Engineer: What surface does this minibinder cover on the GspB C-terminal domain-containing protein, from a betaproteobacterial type II secretion system?

The target sequence is: MAAEGRVHTVAELPDDIRRQLPAIAVGGSIYSAEAANRFLIINGQIFHEKDKLGPELVLEQIKLKAAVLRFKGYRYEITY

The starting binder is: GDPIILEELPVPKGMTVNFDGHVYEVYMIMRISKHRKTYYARRVDTGIRVRFPLVVDDKNNAPMEIEELDNQ

The two are predicted to dock like this:
Amino acid sequence: MAAEGRVHTVAELPDDIRRQLPAIAVGGSIYSAEAANRFLIINGQIFHEKDKLGPELVLEQIKLKAAVLRFKGYRYEITY
Amino acid sequence: GDPIILEELPVPKGMTVNFDGHVYEVYMIMRISKHRKTYYARRVDTGIRVRFPLVVDDKNNAPMEIEELDNQ
């Protein structure tokens, strides 16, 4: 099975994609080994893995100190 | 408001909180009421005990805040 694309840093995203990124403020994160127990607080709201954060923006994965998002077909990582 | 419940919940293995650049290990979770949980945790690098009250309203708003415990 092919990977769904590389996980980029924000800096590695194409200029036109990077300019369209919505503002994301991570207020805190909860991590555990079981995915159902993971969530982020983004802009004062709870989001779990696979939740839609906005148009064309999905929270794909919550890691211990980072999260992977998908925006317009690109996967990228933010750290916290 | 919400009726007070005060129920200790199981802590999932390895549960941690990242807040303001610091990592905390969760050691106790209390359900205060239907919409209110508090995560009790210890800062990994210093051992300082804190709690993170989490209140989830009808619109899923849940700002995360921190309170240090007992001046420790």

Analyst: It covers two exposed strand edges, around target Ser29 to Tyr31 and Gly44 to Ile46, and a hydrophobic patch including Ile30, Phe39 and Ile41. Every structure and binding effect here is computed rather than measured. Each step modifies the template, the best design so far.

Engineer: Does the Phe19Leu variant still hold onto the target as well as before?

Analyst: No, its predicted hold is far weaker. Both side chains, on binder strand 2, only graze target Gly27. Elsewhere, binder Asn18 gains a hydrogen bond, but Asn60 loses one and Met64 leaves target Gly28 and Ile30. The ring may support the interface indirectly.

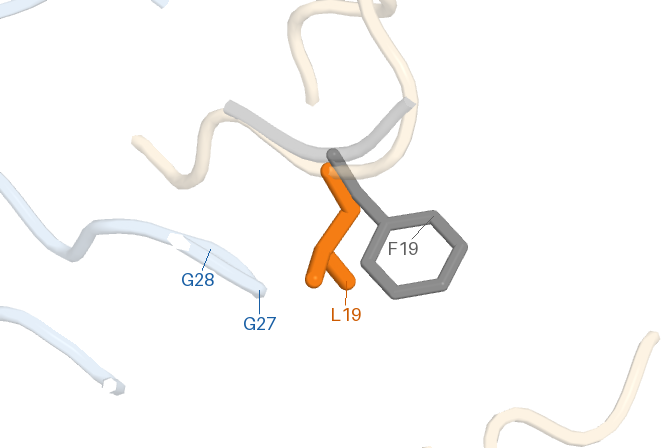
Phe19Leu, old side chain gray and new orange, with target Gly27 and Gly28 in blue. These views use one predicted model apiece and draw its polar contacts as dashes; the description keeps to bonds found in a majority of the models.

Engineer: Would you expect Asn18His/Leu54Val/Val56Tyr to loosen the hold?

Analyst: Yes, the predicted hold loosens greatly. Binder Asn18 originally hydrogen-bonds to target Ser29 and Leu64, while on binder strand 5, Leu54 meets target Phe39 and Val56 skims target Ile46. The variant cannot be placed reliably, so contacts cannot assign blame.

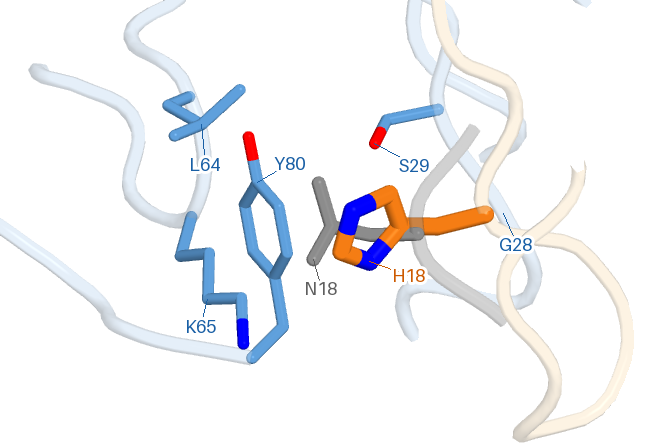
Asn18His with target Ser29, Leu64 and Tyr80.

Engineer: What is the expected affinity change for Met64Ile?

Analyst: A large decrease. Methionine on binder strand 6 lies against target Gly28, Ile30 and Ile41, whereas isoleucine keeps only Ile41. The shorter, branched side chain probably cannot span the patch.

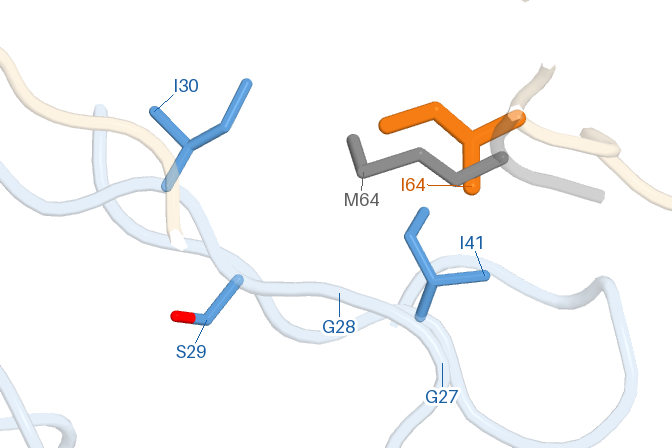
Met64Ile with target Gly28, Ile30 and Ile41.

Engineer: Is Thr16Phe a stronger binder?

Analyst: Yes, it is predicted to be stronger and becomes the template. This strand 2 position keeps its backbone hydrogen bond with target Tyr31, and both the new ring and binder Val23 now rest against target Leu64. Covering that hydrophobic leucine plausibly explains the gain.

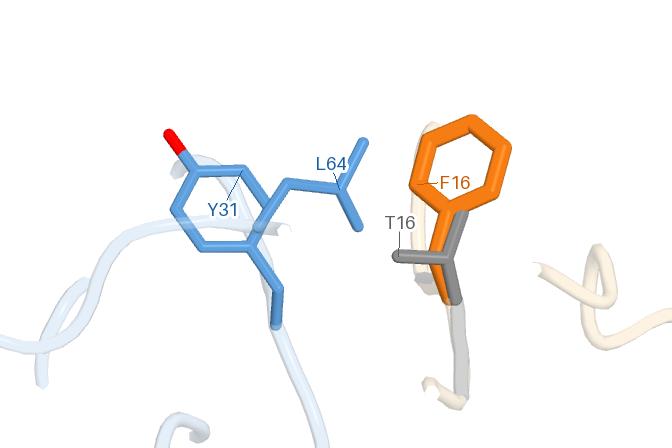
Thr16Phe with target Tyr31 and Leu64.

Engineer: Is binding preserved, improved or reduced following Val23Ile?

Analyst: Preserved, by prediction, so the template stays. Isoleucine on binder strand 3 retains target Leu64 and also reaches Lys65, which apparently adds little.

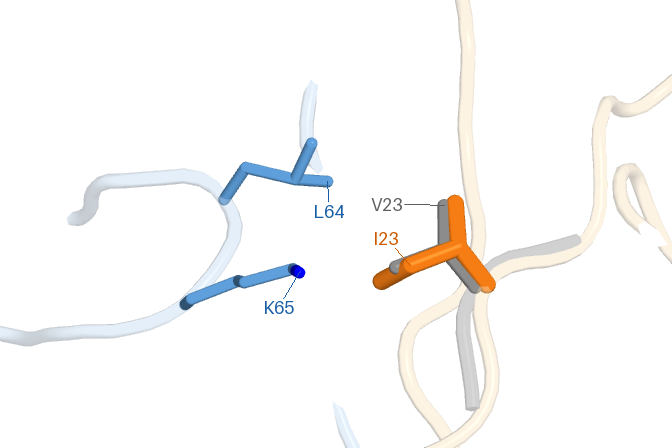
Val23Ile with target Leu64 and Lys65.

Engineer: Any binding benefit from Lys13Tyr?

Analyst: No predicted benefit, no harm. This binder loop lysine just brushes target Ser32, and tyrosine finds no lasting partner. Some contacts with target Gln45 and Ile46 disappear without evident cost.

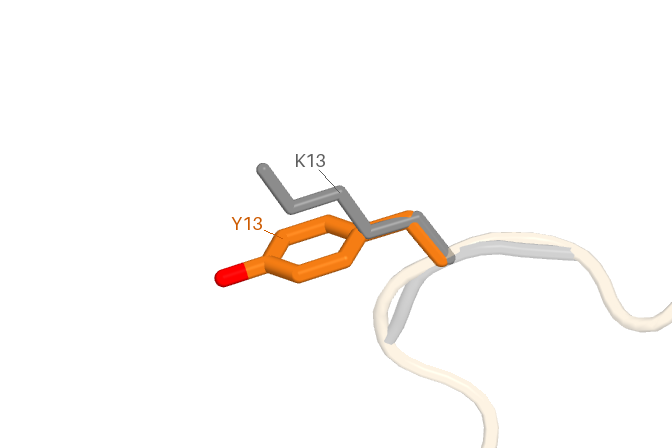
Lys13Tyr, with no target residue close enough to draw.

Engineer: Does Gly14Tyr/Met15Leu/Asn61Gln hold on as well as the template?

Analyst: No, it is predicted to hold less well. Binder loop position 14 stays peripheral, position 15 trades target Asn37 for Ser32, and Gln61 settles against target Gln45. Binder Asn18 also loses its hydrogen bond to target Tyr80. These losses may matter, but no mutation is isolated.

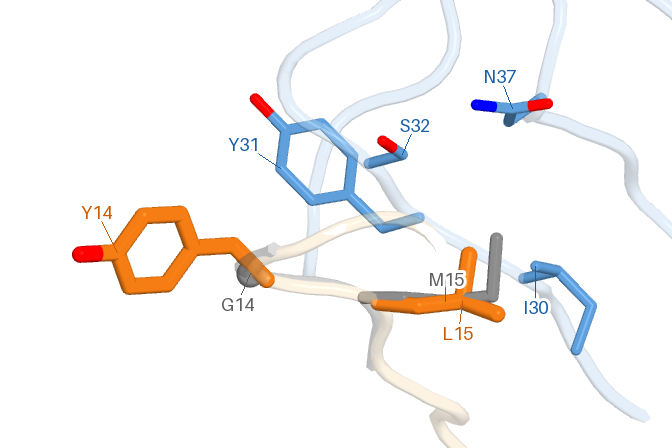
Gly14Tyr/Met15Leu with target Ile30, Tyr31, Ser32 and Asn37.

Engineer: With binder Phe16 in place, would you expect Met64Ile to loosen the hold?

Analyst: Yes, the modelled hold loosens. Isoleucine again keeps target Ile41 but loses Gly28, consistent with insufficient reach.

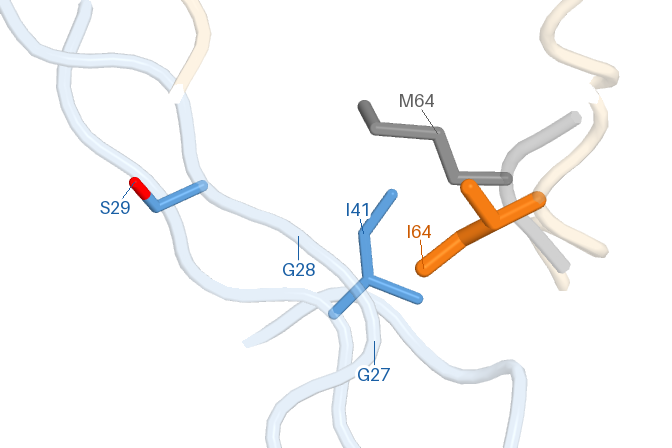
Met64Ile with target Gly28 and Ile41.

Engineer: What affinity change is expected for Lys13Met?

Analyst: None to speak of, so lysine stays. Like tyrosine, methionine gives up the faint touch on target Ser32 without replacing it, suggesting this loop position contributes little.

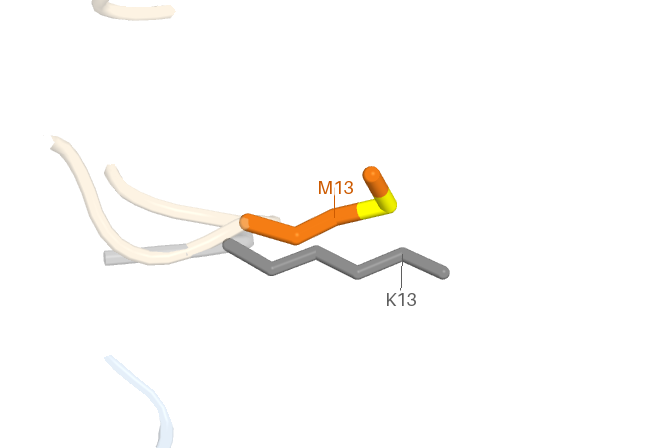
Lys13Met, with no target residue close enough to draw.

Engineer: Is Phe16Tyr/Asn18His/Met64Val a stronger binder?

Analyst: No, it is predicted to be far weaker. Binder Tyr16 keeps phenylalanine's contacts. His18 gains contact with target Lys65 but lacks asparagine's hydrogen bond to the target Leu64 backbone, and binder Val64 loses target Gly28. Either loss could contribute.

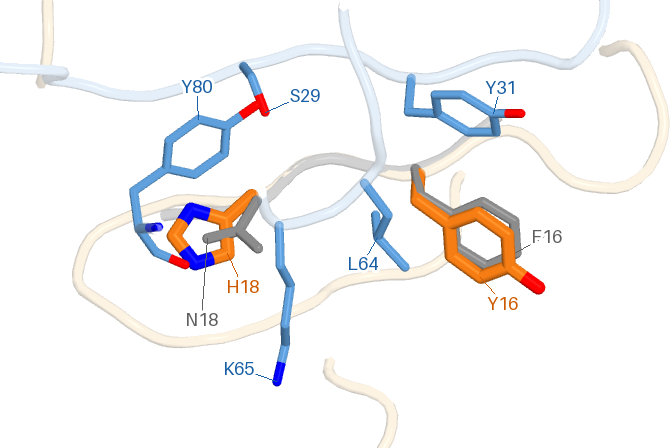
Phe16Tyr/Asn18His with target Ser29, Tyr31, Leu64, Lys65 and Tyr80.

Engineer: Is binding preserved, improved or reduced following Tyr39Glu/Asn60Lys/Asn61Leu?

Analyst: Sharply reduced, in the prediction. On binder strand 4, glutamate largely gives up Tyr39's contact with target Ile30. On strand 6, Lys60 loses the backbone pairing with target Ile46, although Leu61 gains target Ile41 and Ile46. Charge beside a hydrophobic patch and disrupted pairing are both plausible causes.

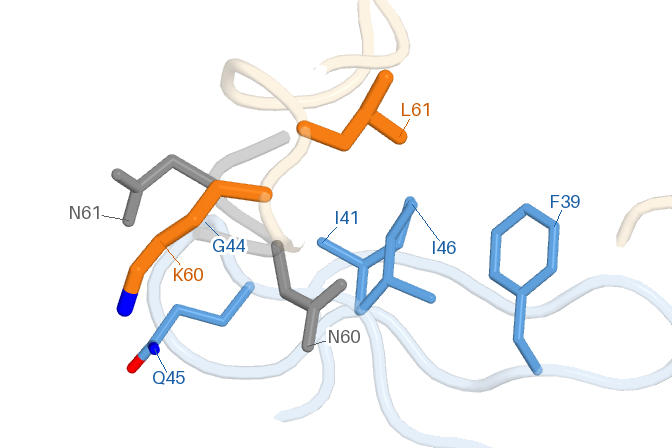
Asn60Lys/Asn61Leu with target Ile41, Gln45 and Ile46.

Engineer: Any binding benefit from Val17Ala?

Analyst: Yes, a predicted benefit, and it joins the template. Valine on binder strand 2 sits against target Ile30, whereas alanine only skims Ser29 and Ile30. Binder Val23 gains target Lys65. A smaller residue might let the strand settle better, but the contacts alone don't explain the gain.

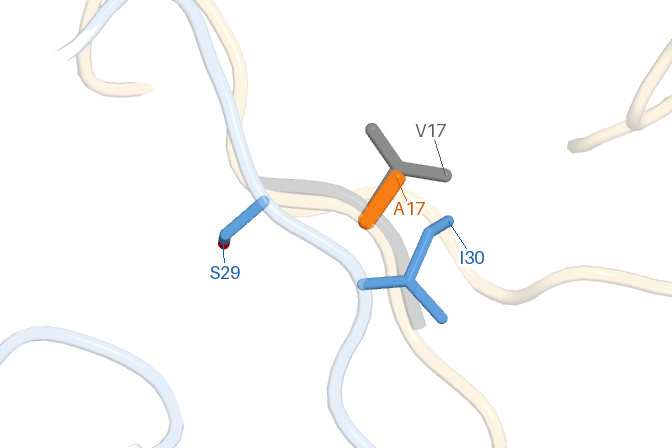
Val17Ala with target Ser29 and Ile30.

Engineer: Does Phe19Val/Leu54Phe/Met64Phe still hold on as well?

Analyst: No, its computed hold is much weaker. Binder Val19 remains marginal, Phe54 retains target Phe39, and Phe64 adds target Gly27. However, binder Lys59 and Asn60 lose hydrogen bonds to target Gln45 and Ile46. The bulkier rings may displace that edge, though losing binder Phe19 could also be responsible.

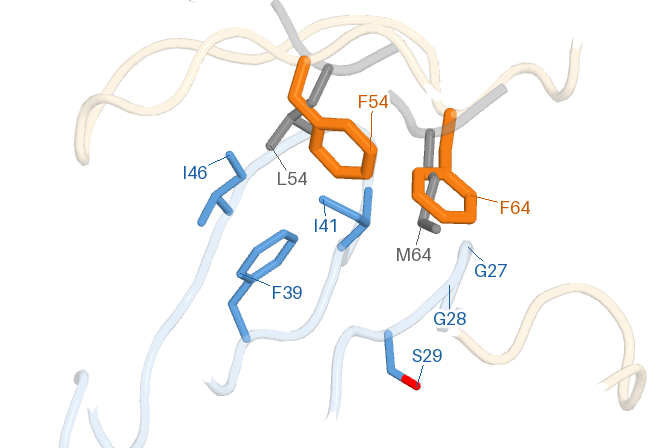
Leu54Phe/Met64Phe with target Gly27, Gly28, Phe39 and Ile41.

Engineer: Would you expect Lys37Val/Leu54Val/Pro63Glu to loosen the hold?

Analyst: No, the predicted hold tightens, and all three enter the template. Binder position 37, on strand 4, has no lasting target contact either way. Val54 retains target Phe39, and Glu63 only grazes target Ile41. Binder Ala62 gains target Ile41 and Gln45, while binder Met64 leaves Ile41. Valine suits strands, and replacing proline may relax strand 6, but this step cannot divide the credit.

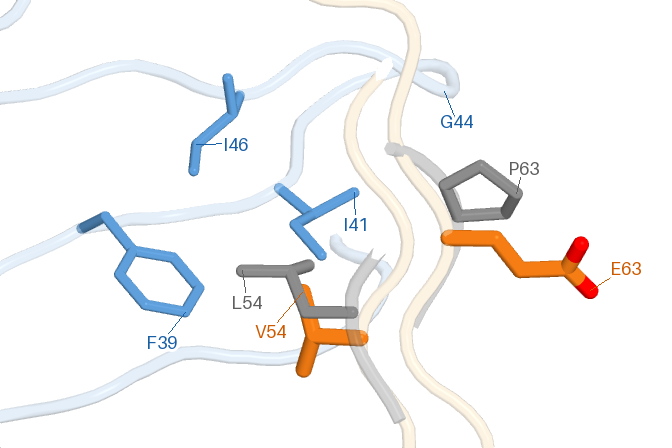
Leu54Val/Pro63Glu with target Phe39, Ile41, Gly44 and Ile46.

Engineer: What is the expected affinity change for Met64Lys?

Analyst: A large decrease. Binder Met64 now lies against target Gly28, Ile30 and Phe39. Lysine instead meets target Gly27 and Ile41, hydrogen-bonding to the Gly27 backbone. That bond probably cannot repay the cost of losing hydrophobic contacts and bringing a charge here.

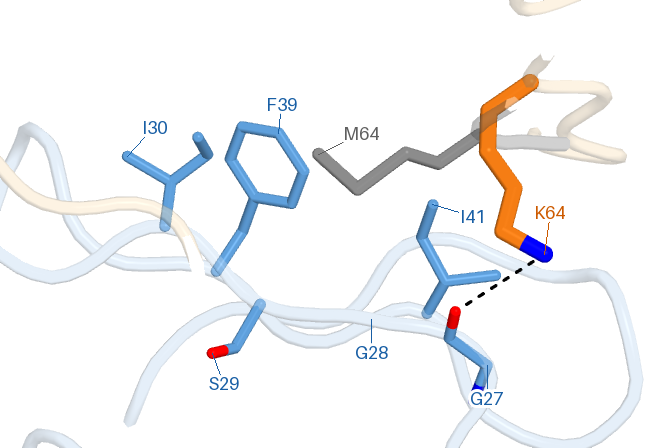
Met64Lys with target Gly27, Gly28, Ile30, Phe39 and Ile41.

Engineer: Is Glu63Tyr a stronger binder?

Analyst: No, it is predicted to bind about as well, so glutamate stays. Both residues merely brush target Ile41 from strand 6, so the ring seems to find nothing more to cover.

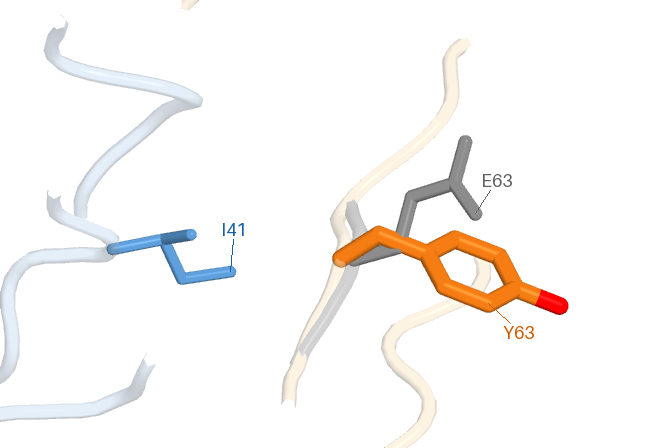
Glu63Tyr with target Ile41.

Engineer: Which design comes out best?

Analyst: The one carrying Thr16Phe/Val17Ala/Lys37Val/Leu54Val/Pro63Glu. Its predicted binding is far better than the starting design's, and its interface is modelled with confidence.

Its sequence is: GDPIILEELPVPKGMFANFDGHVYEVYMIMRISKHRVTYYARRVDTGIRVRFPVVVDDKNNAEMEIEELDNQ

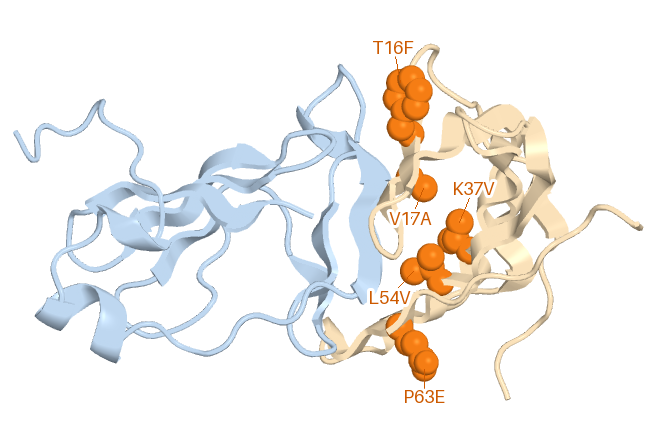
The final complex, target pale blue and binder pale orange, with side chains that differ from the start as orange spheres.

Engineer: What does this target want from a binder?

Analyst: The predictions favor backbone pairing along both edges: binder Phe16 and Asn18 with target Tyr31 and Ser29, and binder Asn60 and Ala62 with target Ile46 and Gly44. On binder strand 2, they favor an aromatic at 16 covering target Leu64, a small residue at 17, and phenylalanine over leucine at 19. Asparagine's hydrogen bonding at 18 looks worth keeping, though its replacement comes only alongside other mutations.

Over the hydrophobic surface, they favor flexible, uncharged methionine at binder position 64, supported by largely nonpolar Met15, Val23, Tyr39, Val54 and Val56. Tyrosine at peripheral positions 13 or 63 brings no predicted gain. The predictions argue against branching or charge at 64 and, less certainly, against combinations that crowd the patch with rings or put charges at binder positions 39 and 60.